# Mutating an antibody Fv against LSm2

The target is the Sm domain of the probable U6 snRNA-associated Sm-like protein LSm2 from Dictyostelium discoideum.

Target sequence: LFFSFYKSLVGKEITVELKNDLSITGLLQSVDQFLNIKLKDIKVNEEDKYPYMISVKNCFIRGSVVRYVHLPAED

Starting heavy (HC) and light (LC) chains, each numbered sequentially: VH: QVQLVQSGAEVKKPGASVKVSCKGSGYSFKRRKIHWVRQAPGQRLEWIGEILPRYRLTKYNQKFKGRVTLTVDISASTAYMELSSLRSEDTAVYYCARTFPFDNEEIWGQGTLVTVSS VL: DVVMTQSPLSLPVTPGEPASISCRSSQSLVDPFGDNYLNWYLQKPGQSPQLLIYGASNRASGVPDRFSGSGSGTDFTLKISRVEAEDVGVYYCMQDFQDPDTFGQGTKVEIK

Folding the sequences together gives this model.
């Protein structure tokens, strides 16, 4: 159920809120059966606090650290 | 239908600045990253940096840090690359490029020749 | 910076024959999902670069199936099964795994 929902969001811009309150917005590129997430073209709040999470082109988020996922408002 | 159209060729003297424009059409300009790449005569392609227009988020190749500025005008669907303190080795064709999600398509501007000579 | 090394740098070919270009990266380009961040471009004479292959092995939109990519980690190959006259130009590999993006030296393919 969760996996099917996240797969339906591939290609959309999403915001992932982590359990440590970090928010990352980006294009959902892939999600696996363990709900690990790959985002592209990301924006990170408090970027200088977590530079290692945004030092490459893509952001890889372990499913276990996700609080919830939100679709940003369409503009 | 999707296009990136760049400003015309420029001739500059050492020490001057140049600002190259890249106008996008046929897509949602603010949602897609624009990359800037250059190619000096007979040389390999060299990545300069990128900008994500929606958030005005930039990344720069440290080789150019302090000399390059990337900006956008979202209402005009136009990206700009400004390179300052020009040297003769900055003579190159400058390209803008935009990718689609999942990297299965890229659109490149036609290139802008910048010549730096005394 | 990740150094990209291509071989050969010059590749004269006869139309109809196969061609193969090698690209080696100084660091692994594979991510935790098993995806490789290795791309191939063709720059035809007088034109902007065009994407041929992304993710090591996926053909970009509109690219003929005579082009194929393979490899993983640090060693990658572009193959053209039957070279056509329109395939002349300079081929570049490029990594977009780690900033800055970096390109190989290029392989000039020309008809002999």

All structures and outcomes here come from a structure prediction model, and real binding may differ.

## Design 1: HC R to Y at position 54; LC F to D at 33, D to E at 101

Predicted binding is essentially unchanged, so the starting design remains the parent sequence. The binder docks differently. HC Y54 loses the arginine's salt bridges to target E13 and D75, while LC D33 exchanges broad aromatic packing for a salt bridge to target K7. LC E101 leaves target K57 for L1.

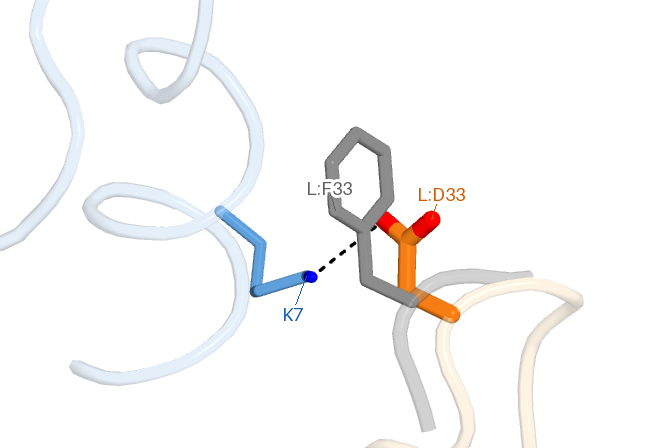
LC F to D at position 33 beside target K7, with the old binder overlaid on the new pose (old side chain gray, new orange, target blue). In every panel, a dashed line is a polar contact in that particular model; some don't hold up in repeat predictions, and the text doesn't count them.

## Design 2: LC D to L at position 99

Predicted affinity rises, and the mutation is kept. A salt bridge to target K57 gives way to packing against S55 and K57, and HC K59 gains a hydrogen bond to the target I54 backbone. Leucine probably suits the lysine's hydrocarbon stem, while other acidic residues still pair with its charge.

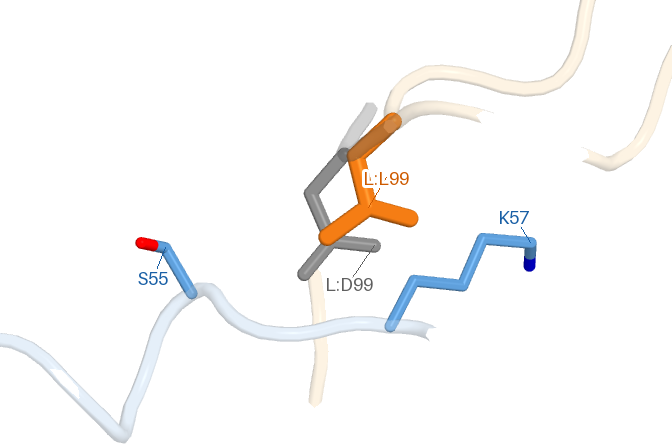
LC D to L at position 99, with target S55 and K57.

## Design 3: HC K to P at position 33, F to M at 102

This pair is predicted to be very harmful. In the parent sequence, HC K33 forms a salt bridge with target D41, and HC F102 rests against target V10 and G11. The mutant cannot be placed reliably, leaving the cause unresolved.

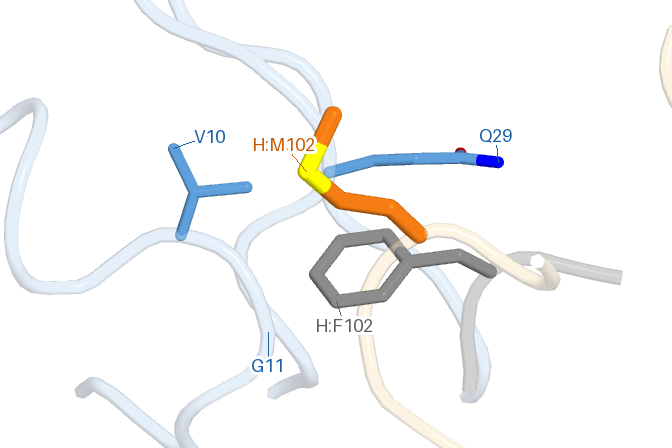
HC F to M at position 102, with target V10, G11 and Q29.

## Design 4: HC K to P at position 33, P to S at 101

Predicted affinity falls sharply. The charge facing target D41 is again removed, along with a proline that only grazes target L27. Moving prolines may reshape the loops, but there is no dependable model to confirm this.

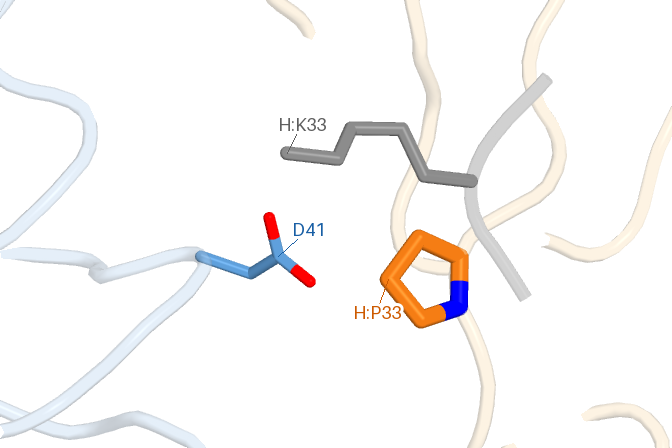
HC K to P at position 33, with target D41.

## Design 5: HC F to M at position 102, N to G at 104; LC L to D at 99

Predicted binding is reduced, and the docking is uncertain. The mutations replace the ring beside target V10 and G11, an asparagine with no stable contact, and the leucine against target S55 and K57. Undoing the gain of design 2 plausibly contributes.

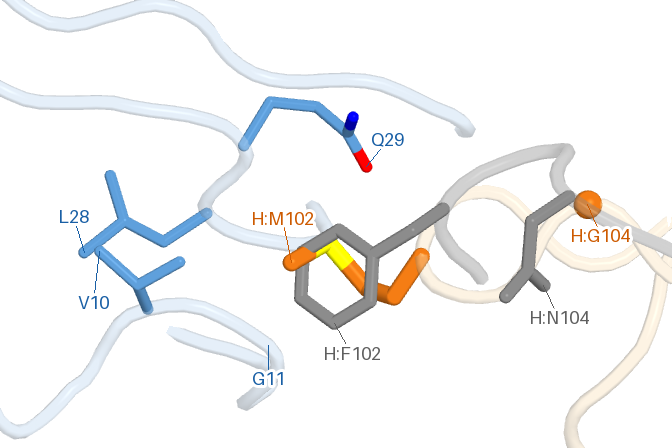
HC F to M at position 102 and N to G at 104, with target V10, G11, L28 and Q29.

## Design 6: HC R to N at position 54, Y to K at 55; LC P to S at 32

The result is a large fall in predicted affinity. In the parent sequence, HC R54 and Y55 both bond to target E13, the tyrosine lies against target K43, and LC P32 meets target F60. No reliable new structure shows which change matters most.

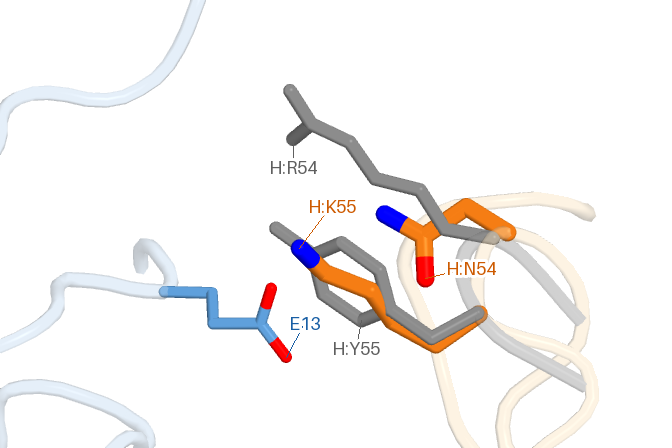
HC R to N at position 54 and Y to K at 55 near target E13, with the old binder overlaid on the new pose.

## Design 7: HC R to H at position 32, L to P at 57, T to P at 58; LC L to D at 99

Predicted binding is greatly reduced. The replaced leucines contact target K43 (from HC) and S55 and K57 (from LC), whereas HC R32 and T58 lack stable contacts. Consecutive prolines may also distort the backbone, though the complex is too uncertain to tell.

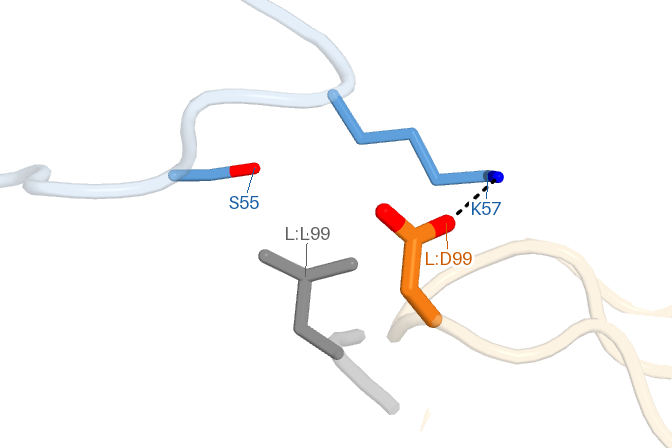
LC L to D at position 99, with target S55 and K57.

## Design 8: HC L to T at position 57, F to M at 102

Together these are predicted to be helpful, and both enter the parent sequence. HC T57 gives up packing against target K43, and HC M102 keeps target V10 but loses G11. Elsewhere, HC L52 settles against target D41, LC F33 reaches target V31, and HC E50 no longer crowds the like charge of D41. The benefit may therefore come from a better overall fit.

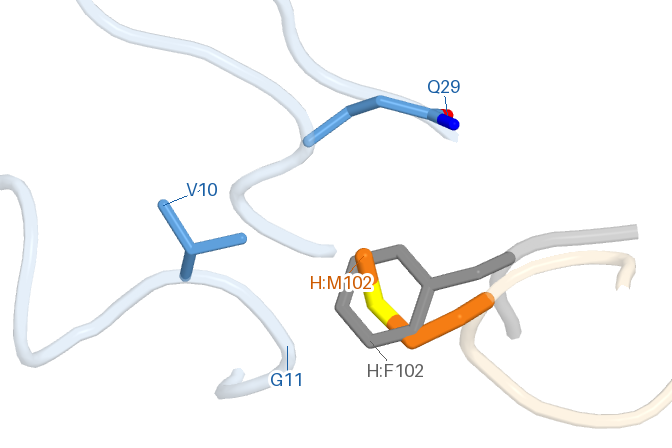
HC F to M at position 102, with target V10, G11 and Q29.

## Design 9: LC D to W at position 35

Predicted affinity falls. Aspartate forms a salt bridge with target K38, which the bulky, neutral tryptophan only brushes. LC F33 also loses its packing against target D32 and F60, suggesting that the disturbance spreads along the loop.

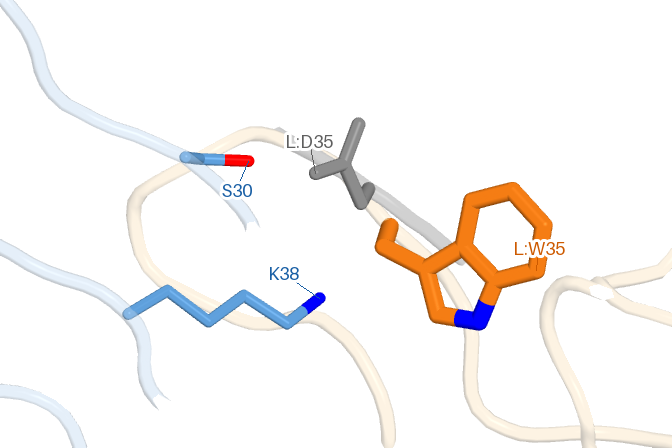
LC D to W at position 35, with target S30 and K38.

## Design 10: HC K to P at position 33, T to I at 99, P to S at 101

The combination is predicted to be harmless, but is not kept. HC P33 touches target D41 without the former salt bridge, HC I99 makes no lasting contact, and HC S101 skims target K40. Two of these mutations also appear in design 4, so their effect apparently depends on the surrounding sequence.

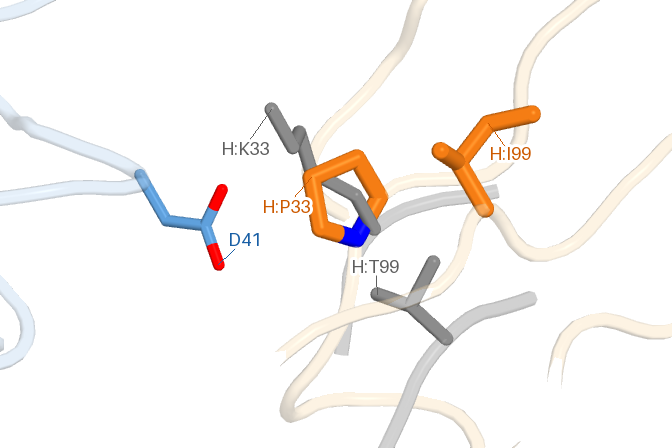
HC K to P at position 33 and T to I at 99, with target D41.

## Design 11: HC M to S at position 102; LC F to Y at 33

Here predicted binding is reduced. The small HC S102 loses contact with target V10. LC Y33 gains hydrogen bonds to the target backbone at N36 and I37, but stops covering S30, V31 and D32. These bonds seem not to repay the combined loss of packing.

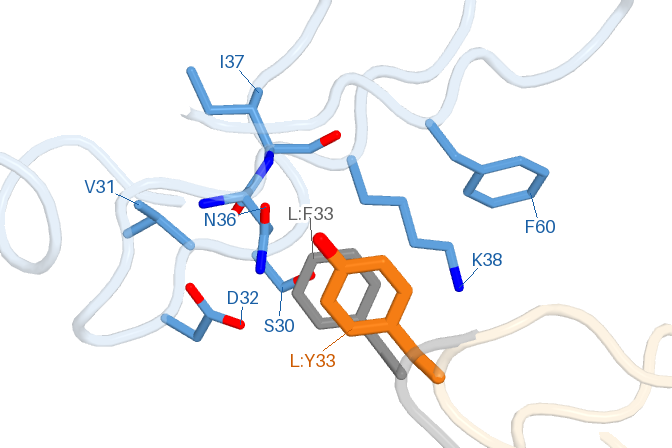
LC F to Y at position 33, with target S30 to D32, N36 to K38, and F60.

## Design 12: HC R to A at position 32, R to G at 56, P to S at 101, N to Y at 104

Predicted affinity rises slightly, and all four carry forward. Where their predecessors make little contact, HC S101 hydrogen bonds to target K40 and D41, and HC Y104 to target Q29 and K40. HC G56 has no stable contact. Lost salt bridges, from HC R32 to target D41 and HC D103 to target K40, may limit the gain.

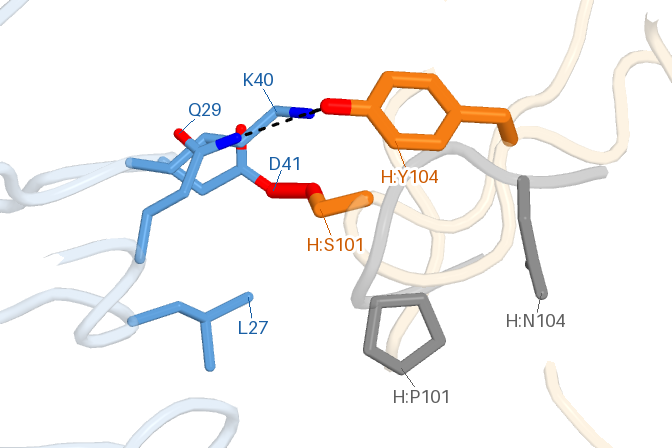
HC P to S at position 101 and N to Y at 104, with target L27, Q29, K40 and D41.

## Design 13: LC D to E at position 35, F to N at 97

These mutations are predicted to be harmful. LC E35 keeps the salt bridge to target K38 and adds a hydrogen bond to Q29. LC N97 loses both packing against target F60 and a backbone hydrogen bond to N58, making it the likelier cause, although neither mutation is tested alone.

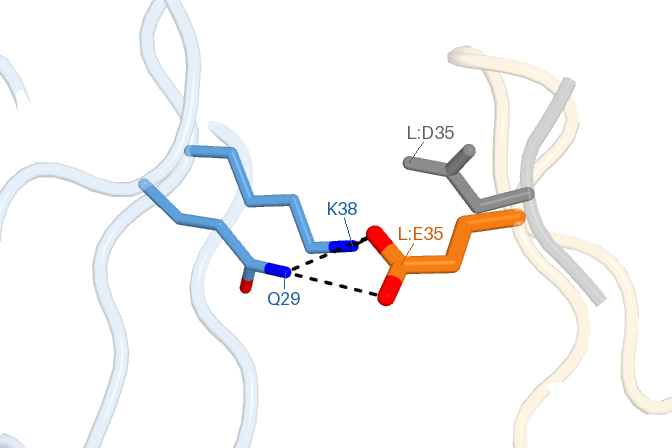
LC D to E at position 35, with target Q29 and K38.

## Design 14: HC R to K at position 31, K to P at 33, F to D at 100

Predicted binding is improved, giving a new parent sequence. HC P33 replaces the salt bridge to target D41 with packing, HC K31 just reaches the same residue, and HC position 100 still lacks a stable contact. These contacts do not readily explain the gain.

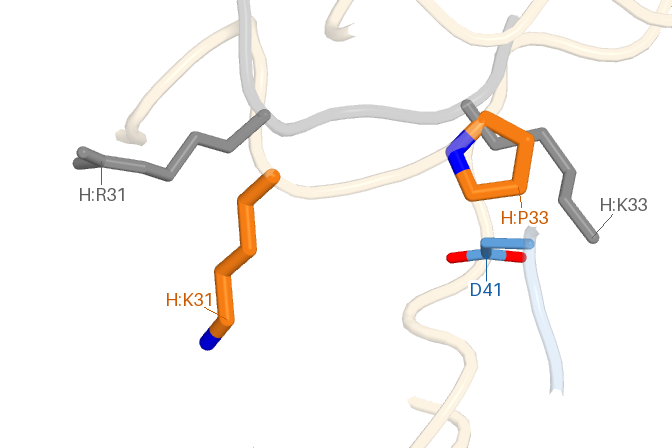
HC R to K at position 31 and K to P at 33, with target D41.

## Design 15: HC E to Q at position 106

A slight rise in predicted affinity follows, and the mutation is retained. Neither residue makes a consistent target contact, and HC M102 loses packing against target G11. Any benefit from removing the charge is presumably indirect.

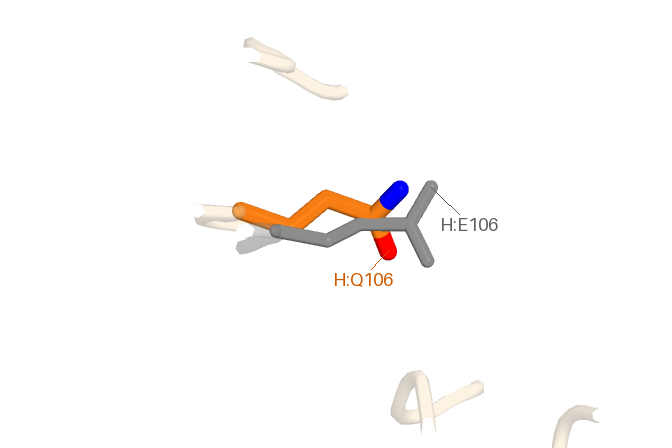
HC E to Q at position 106, with no target residue near enough to draw.

## Design 16: LC Y to F at position 37

Predicted binding is about the same, and the parent sequence stands. The hydrogen bond to target K38 disappears, but the ring stays against N58 and also meets K40. The hydroxyl appears dispensable.

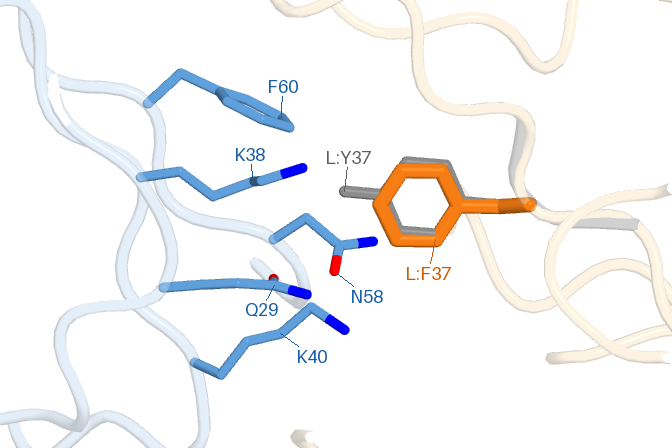
LC Y to F at position 37, with target Q29, K38, K40, N58 and F60.

## The resulting sequence and what the predictions favor

Design 15 is the best overall. Its predicted binding is far better than that of the starting design, and its interface is modelled with moderate confidence.

Final sequence: VH: QVQLVQSGAEVKKPGASVKVSCKGSGYSFKKAPIHWVRQAPGQRLEWIGEILPRYGTTKYNQKFKGRVTLTVDISASTAYMELSSLRSEDTAVYYCARTDSMDYEQIWGQGTLVTVSS VL: DVVMTQSPLSLPVTPGEPASISCRSSQSLVDPFGDNYLNWYLQKPGQSPQLLIYGASNRASGVPDRFSGSGSGTDFTLKISRVEAEDVGVYYCMQDFQLPDTFGQGTKVEIK

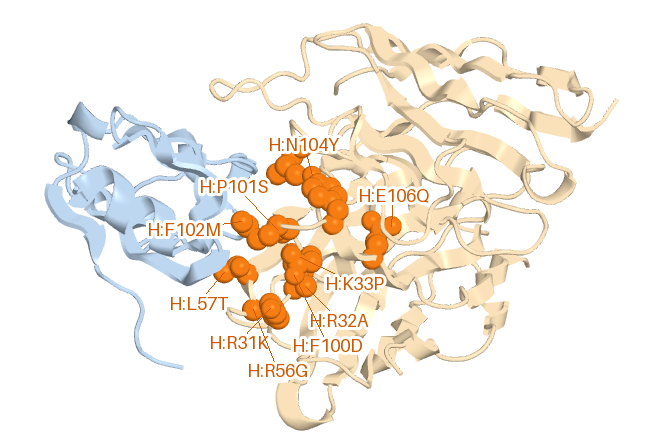
The final complex, with the target pale blue, the binder pale orange and mutated side chains as orange spheres.

On LC, the predictions favor nonpolar packing flanked by acids. LC F33 covers target S30 to D32 and N36 to K38, and joins LC P32 and F97 around target F60. LC D31 and D35 pair with target K38, and LC D101 with target K57. Leucine at LC 99 gives the clearest gain from a single mutation, while either tyrosine or phenylalanine suits LC 37.

On HC, the evidence comes mostly from combined mutations. It favors HC P33, L52 and the small, polar S101 around target D41, with HC R54 and Y55 bonding to target E13. It also favors a sizeable hydrophobic residue at HC 102, where methionine ends up against target L27 and Q29.

The predictions argue against tryptophan at LC 35 and aspartate at LC 99. They also disfavor combinations that strip packing from LC 97, or from LC 33 and HC 102 together. Prolines call for caution, since the one at HC 33 accompanies both large losses and a gain in predicted affinity, depending on the rest of the sequence.